The target, an ADF-H domain-containing protein from the flatworm Macrostomum lignano: PICLQASGVKVQQEVLDTFQEIKTNHCYRYLLFGFVNNDKEIGVLKKAPADATYNEFIEDLKDSVNRKVGCYAVYDLVFEFEESKQKRSRLVFVSWGPDGIPIRQKMLIASSKVELKNKLQGIFKELQASGIDEASEECMLELCRQGDRGAN

The starting design, a 93-residue minibinder: GKRERLRRHFDELARRARRFEKNPTEANYRAFEAAKNALIIFIIEEDMSREDVLEEVRRRPGELGEFSPMRLILIAEKPAEEKERLKREIEAQ

Here is the predicted structure of the unmutated complex.
Amino acid sequence: PICLQASGVKVQQEVLDTFQEIKTNHCYRYLLFGFVNNDKEIGVLKKAPADATYNEFIEDLKDSVNRKVGCYAVYDLVFEFEESKQKRSRLVFVSWGPDGIPIRQKMLIASSKVELKNKLQGIFKELQASGIDEASEECMLELCRQGDRGAN
Amino acid sequence: GKRERLRRHFDELARRARRFEKNPTEANYRAFEAAKNALIIFIIEEDMSREDVLEEVRRRPGELGEFSPMRLILIAEKPAEEKERLKREIEAQ
């Protein structure tokens, strides 16, 4: 059969280009992507500089709640292995569908996630969150320290 | 018993998550959200332990849709007053 895409939402080229930049150059701490052009496209909302803090990321997620929208992020998490003291960098994809936003936004986030992730090769782990406590730095670190397994 | 009923809530949530994934309509999303809320309320009302919740989460890696297993664990550990507040908020929707 002909391969047909079920999603009507298009990913802007800037998303793919900027993702390649963070992946290859580690030039941003995190990227925010979200729905633009009347929710018909996913575009780049923010390119946080490499010295941005996790608290700044949390504040962006809170701002998303105030604006009643969801978003996605790619976070370049730098952490150390305890034994080697060697720093590692891992790209974590974040799906942010906070409680209290309109159902249309929740649906957009949930239904577009897989197709977006398929275009972003090199993601180490995915963090799904609907509340700030689920997106904490501790949760992010715990997720990444579980090796290749993503459950619990 | 309540562990069997907990398992059935997780199974229903997984089923509805898969349905929405395959056919993302508003009706399927609302059904998924209803199953999510029913599971949360069940965990609160039956005072399910972190361990019981973790067991069911581990049975279904990646199968619960756009719903964080960490949220369920955090809920199971909340003080009773916070659990009751959350239950009322969900029921008011």

The site has two neighbouring parts. One is a target helix that displays the nonpolar Ile103, Met107 and Ala110 alongside Lys106, Ser111 and Lys113. The binder meets it with Phe20 from helix 1 and with Glu26, Tyr29, Arg30 and Glu33 from helix 2, the last forming a salt bridge to Lys106. The other part is more polar, comprising the strand around target Gln128 and the nearby Asp99, Ser130 and Glu134. It faces the binder's loop at Glu66 and Ser68, and Arg71 in helix 4.

All structures and outcomes here are computed, so they express a model's expectation of binding rather than a measurement. Each step makes a substitution in the best design so far, called the current lead, and compares the two.

Once p.Glu66Leu is introduced, the binder is predicted to be neither tighter nor weaker. The loop glutamate forms a salt bridge with target Lys113, hydrogen-bonds to Ser95 and rests against Ala110 and Gln128, but it also lies near the like-charged Glu126. Leucine gives up the polar side-chain bonds, keeps Ala110 and makes a backbone hydrogen bond to Gln128. Binder Gly65 gains a backbone bond to Lys113, and Met70 reaches target Cys139. Losses and gains may cancel, and the starting design remains the current lead.

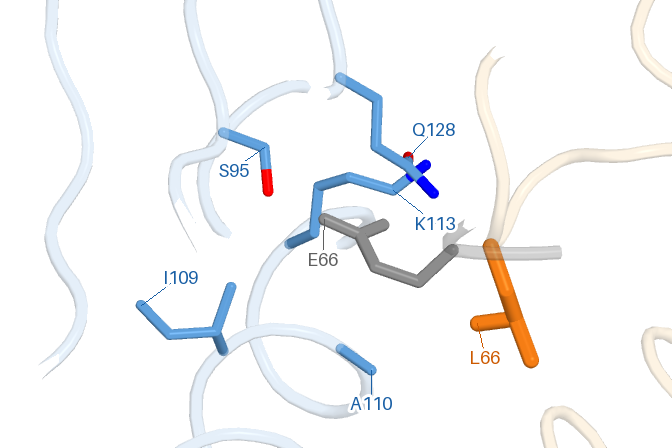
The p.Glu66Leu substitution near target Ser95, Ala110, Lys113 and Gln128, with the old side chain in gray, the new one in orange and target residues in blue. These views use one predicted model apiece and draw its polar contacts as dashes; the text counts only contacts that most of the models share.

The predicted interaction between the target and the p.Phe20Leu variant suffers badly. Phenylalanine lies across target Met107, Ala110 and Ser111, and with leucine the model can no longer place the binder reliably. Both residues are hydrophobic, so the likely difference is size and shape: a broad ring can cover a stretch of helix that a shorter, branched chain cannot. Phe20 stays.

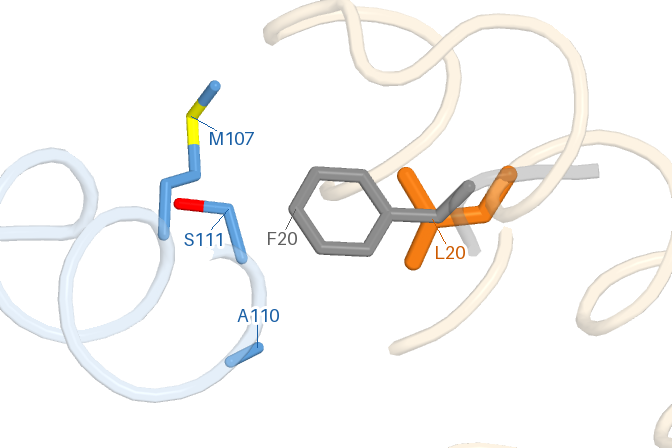
The p.Phe20Leu substitution beside target Met107, Ala110 and Ser111.

For p.Glu66Asp, the computed verdict is that the change is inconsequential. Aspartate, shorter by a methylene, keeps the salt bridge to target Lys113, the contact with Ala110 and the proximity to Glu126, but loses Ser95 and Gln128. As with leucine, the side-chain bond to Ser95 seems dispensable. The current lead is unchanged.

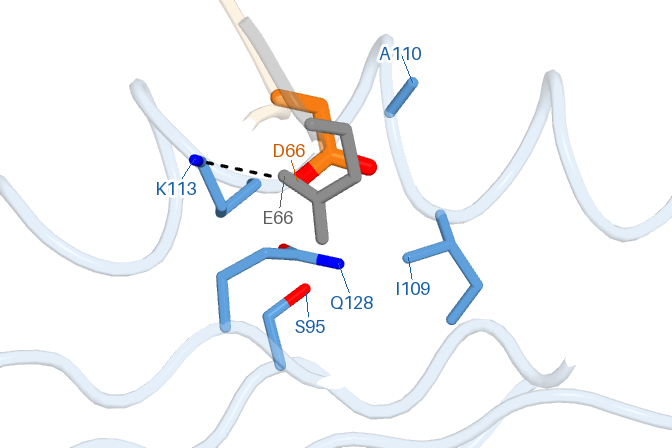
The p.Glu66Asp substitution near target Ser95, Ala110, Lys113 and Gln128.

The model flags p.Pro69Gln as probably tighter than the current lead. Neither residue makes a lasting target contact from this position at the start of helix 4, but the neighbours respond. Binder Ser68 gains hydrogen bonds to the backbone of target Gln128 and to Glu134, and Met70 settles against Cys139. Proline restricts the backbone, so replacing it may let this segment fit the target more closely. The variant becomes the current lead.

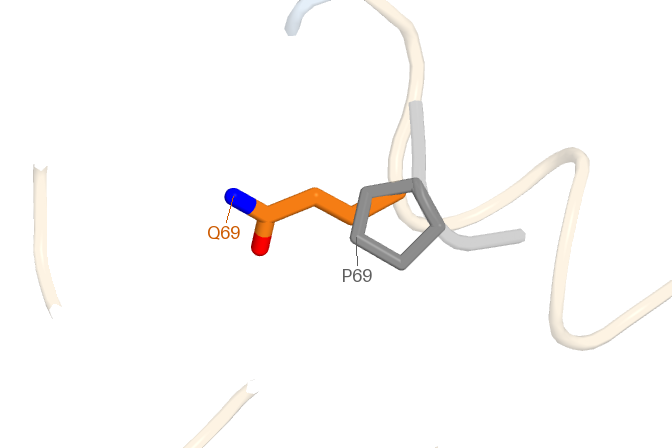
The p.Pro69Gln substitution, with no target residue near enough to draw.

Against the current lead, p.Arg30Gly loses on predicted affinity. The arginine leans on target Ile103, a reminder that a long charged side chain also offers nonpolar surface. Glycine hardly reaches it, and binder Glu26 loses Ile103 too. Binder Glu33 moves near the like-charged target Asp99, while the Ser68 bond to Glu134 and the Leu74 contact with Asp133 disappear. A few new contacts do not make up for this, and glycine may also loosen helix 2. Arg30 is retained.

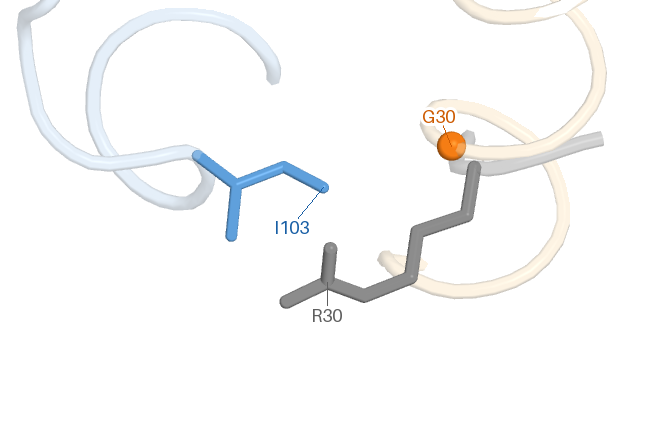
The p.Arg30Gly substitution next to target Ile103.

With p.Tyr29Phe in place, the binder is expected to be weaker. Both rings sit against target Ile103, Lys106 and Met107, and binder Lys78 even gains a salt bridge to target Asp133. The contacts therefore do not explain the loss. The missing hydroxyl evidently matters to the model, although it has no identified bonding partner on the target. The substitution is dropped.

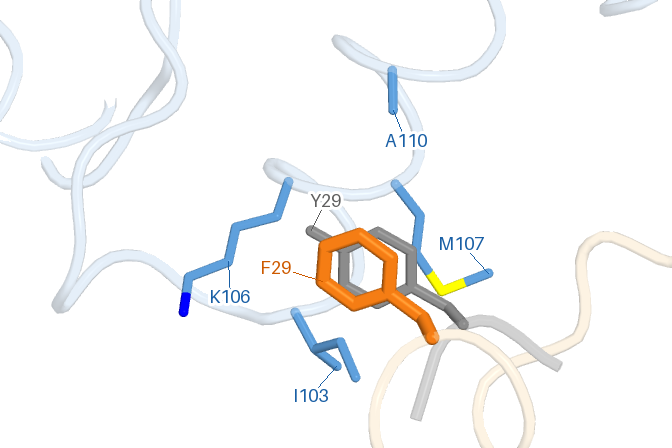
The p.Tyr29Phe substitution among target Ile103, Lys106, Met107 and Ala110.

In the p.Glu66Arg variant, the modelled interaction with the target suffers severely. Arginine holds no steady contact where glutamate paired with target Lys113. The damage spreads along the binder, as Phe67 loses its backbone bond to Gln128, Ser68 its bond to Glu134, and Leu74 its contact with Asp133. Since neutral leucine was tolerated, losing the negative charge cannot be the whole cause. More likely, a long, positive side chain fits poorly beside Lys113 and unsettles the loop. Glu66 stays.

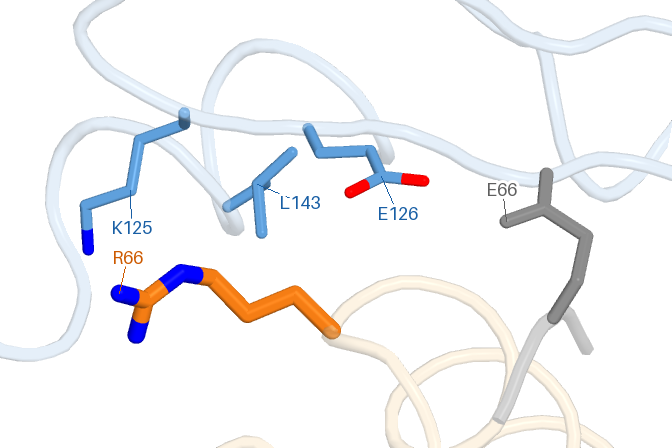
The p.Glu66Arg substitution with target Lys125, Glu126 and Leu143, the old binder laid onto the new pose.

The computed verdict on p.Tyr29Ile is strongly detrimental. The tyrosine ring spans target Ile103, Lys106 and Met107, whereas the isoleucine variant yields no trustworthy docking arrangement. Isoleucine is shorter and branches close to the backbone, so it probably cannot cover the same surface. Read with the milder loss for phenylalanine, this suggests that the ring matters most and the hydroxyl adds something further. Tyr29 is kept.

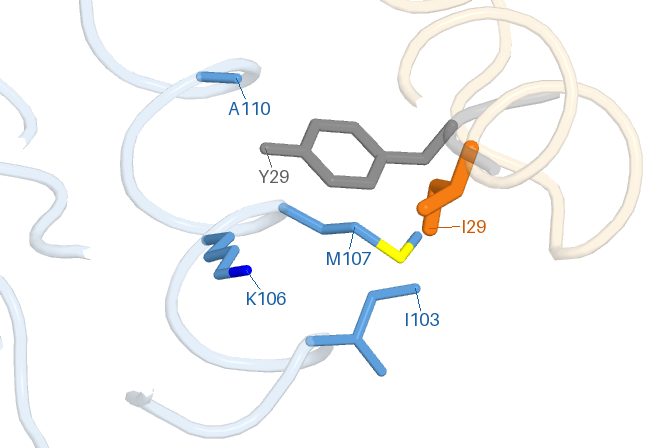
The p.Tyr29Ile variant laid onto the earlier design's pose, with target Ile103, Lys106, Met107 and Ala110.

The prediction marks p.Ile40Glu as probably tighter than the current lead. This helix 2 position has no lasting target contact with either side chain, and the only change noted elsewhere is that binder Phe20 loses Ala110. Contacts do not account for the gain. Glutamate might suit the binder's own helix or surface better, but that is conjecture. The new current lead is p.Ile40Glu/p.Pro69Gln.

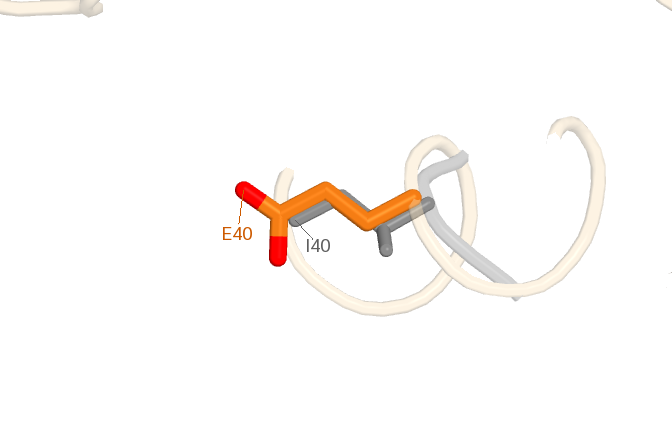
The p.Ile40Glu substitution, with no target residue within drawing range.

Set against the current lead, p.Lys78Ile ties on predicted affinity. In the lead, this loop lysine forms a salt bridge with target Asp133, and isoleucine makes no persistent contact in its place. Salt bridges exposed to water often contribute little, because each charge is already well solvated, and that may be the case here. The substitution is not carried forward.

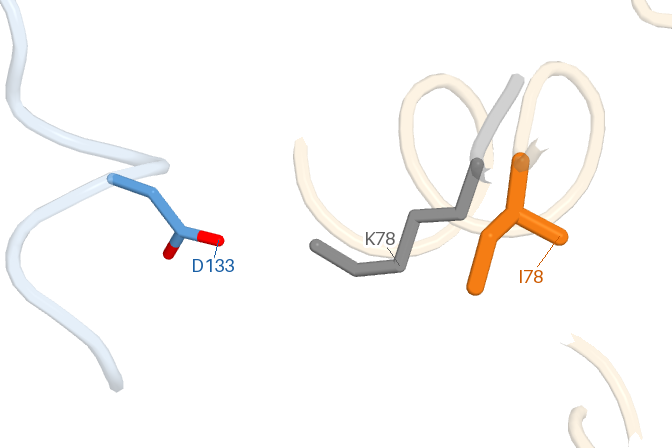
The p.Lys78Ile substitution near target Asp133.

Once p.Arg71Asp is made, the binder is predicted to be far weaker. Arg71 reaches from helix 4 to form salt bridges with target Asp99 and Glu134, and also lies against the latter. With aspartate, the model finds no dependable placement for the binder. A short acid facing these carboxylates would replace attraction with repulsion, which plausibly explains the result, though this variant cannot separate the lost bridges from the added charge. Arg71 remains.

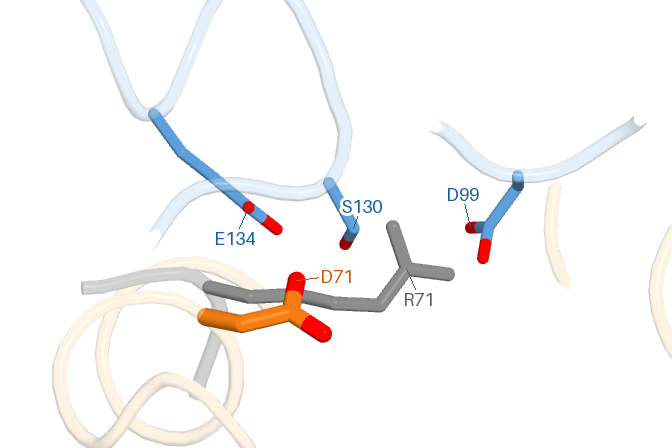
The p.Arg71Asp substitution facing target Asp99, Ser130 and Glu134.

The interaction between the target and the p.Pro24Met variant is expected to suffer. Proline, in the loop between helices 1 and 2, only grazes target Ala6 and Met107. Methionine makes fuller contact with Ala6 and reaches Ser111, but binder Glu66 loses Ser95 and Met70 loses Glu134. The proline may help shape the turn that positions Phe20 and Tyr29, a role that extra contact would not replace. It is kept.

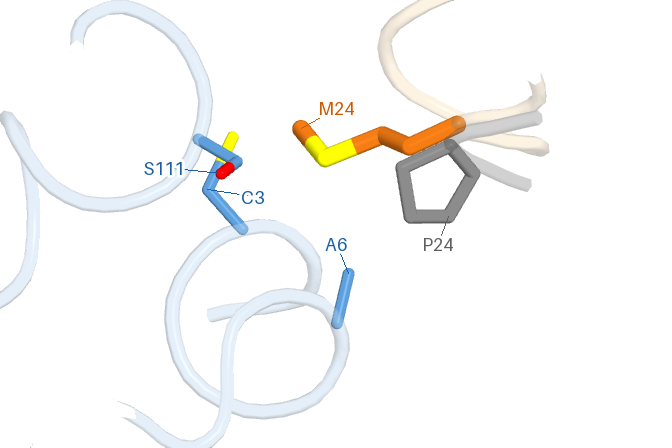
The p.Pro24Met substitution near target Cys3, Ala6 and Ser111.

For p.Phe67Ser, the model's verdict is detrimental. Phe67 engages target Gln128 through a backbone hydrogen bond. Serine bonds to the Gln128 backbone and touches Leu127, but the whole binder shifts. Binder Glu66 leaves Ser95 and Ala110 to pair with target Lys125, and Arg50 in helix 3 loses its salt bridge to Glu142, although Phe20 regains Ala110. A small polar residue may give the loop too little support to hold its position. The current lead stands.

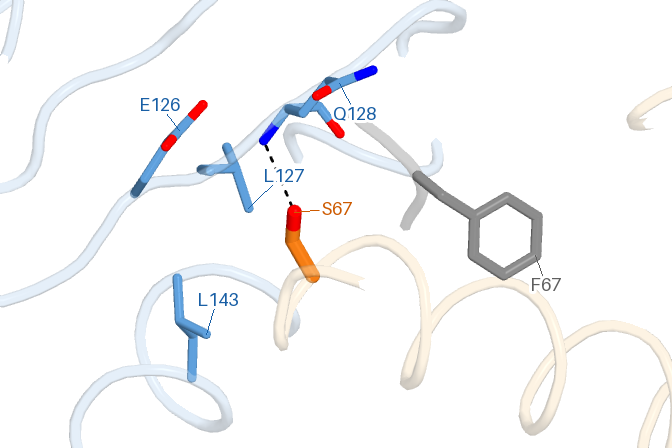
The p.Phe67Ser substitution with target Glu126, Leu127, Gln128 and Leu143, the old binder laid onto the new pose.

The p.Asn23Glu variant is flagged as probably indistinguishable from the current lead in predicted binding. Neither loop residue holds a target contact, and binder Phe20 loses Ser111 at no evident cost. The position seems able to accept a negative charge, but Asn23 is retained.

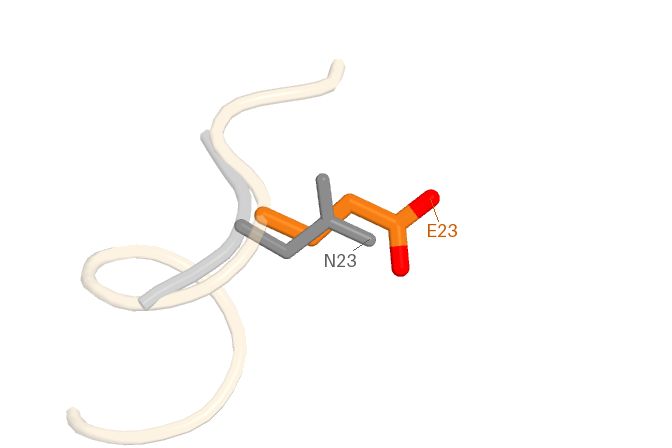
The p.Asn23Glu substitution, with no target residue close enough to show.

Against the current lead, p.Phe20Met loses on computed affinity. Phenylalanine here touches target Met107 and Ser111, and methionine keeps only Met107. Across the interface, binder Glu66 trades its hydrogen bond to Ser95 for one to Gln128, Ser68 meets Ala129, and Met70 loses Glu134. The loss is milder than with leucine, perhaps because a longer, flexible chain imitates the ring's reach better. Phe20 again stays.

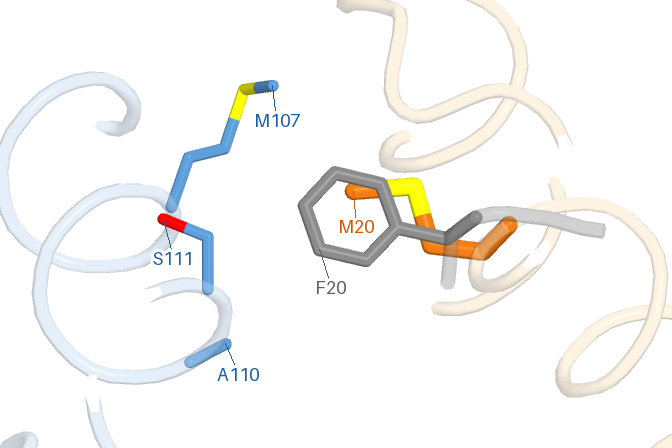
The p.Phe20Met substitution beside target Met107, Ala110 and Ser111.

Once p.Phe67Leu is introduced, the binder is predicted to be tighter. Leucine only brushes target Gln128, where phenylalanine made a backbone hydrogen bond, so the benefit appears to be indirect. Binder Phe20 recovers Ala110, Met70 reaches Leu143, and Glu66 no longer sits near the like-charged Glu126. Given the result with serine, the loop may need a hydrophobic side chain here but settle better around a smaller one than phenylalanine. This variant becomes the current lead.

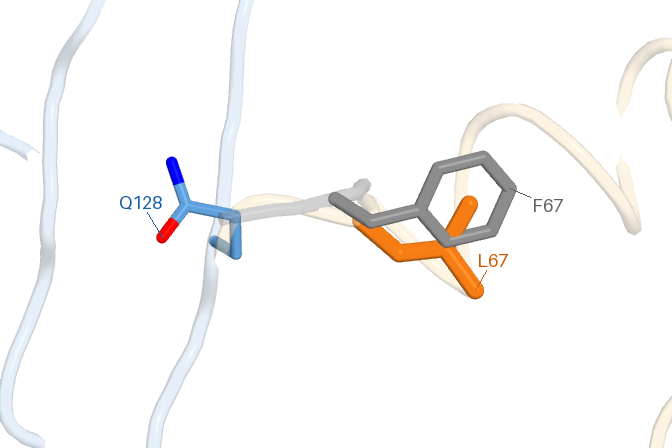
The p.Phe67Leu substitution next to target Gln128.

The best design overall is p.Ile40Glu/p.Phe67Leu/p.Pro69Gln, which has a confidently modelled interface and is predicted to bind far better than the starting design. Its sequence is: GKRERLRRHFDELARRARRFEKNPTEANYRAFEAAKNALEIFIIEEDMSREDVLEEVRRRPGELGELSQMRLILIAEKPAEEKERLKREIEAQ

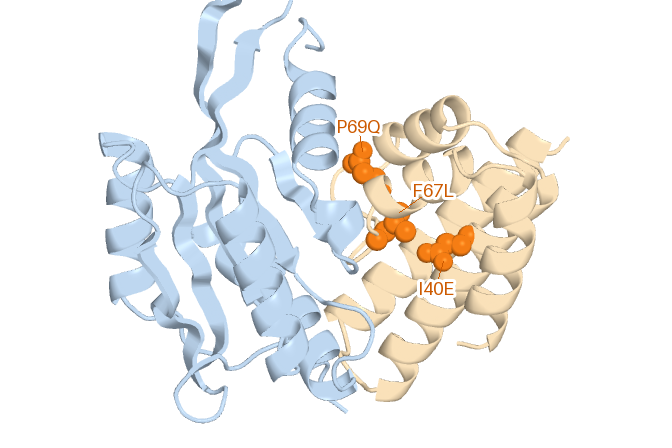
The final complex, with the target in pale blue, the binder in pale orange and the side chains that differ from the start as orange spheres.

On the target helix from Ile103 to Ser111, the predictions favor broad aromatic cover, with phenylalanine at binder position 20 and tyrosine at 29, supported by Arg30 against Ile103. On the polar side, they favor arginine at 71 between target Asp99 and Glu134. The best design also has Ser68 bonded to Gln128 and Glu134, Met70 against Cys139 and Leu143, and salt bridges from Glu33 to Lys106 and Arg50 to Glu142, though none of these binder residues was varied. Leucine at 67, glutamine at 69 and glutamate at 40 are preferred despite making little or no direct contact. Position 66 accepts either acid or leucine, and positions 23 and 78 tolerate the changes tried.

The predictions argue against aliphatic replacements for the rings at 20 and 29, removing the Tyr29 hydroxyl, glycine at 30, methionine for Pro24 and serine at 67. They also weigh heavily against reversing a charge so that it faces its like, as with arginine at 66 beside target Lys113 or aspartate at 71 beside Asp99 and Glu134.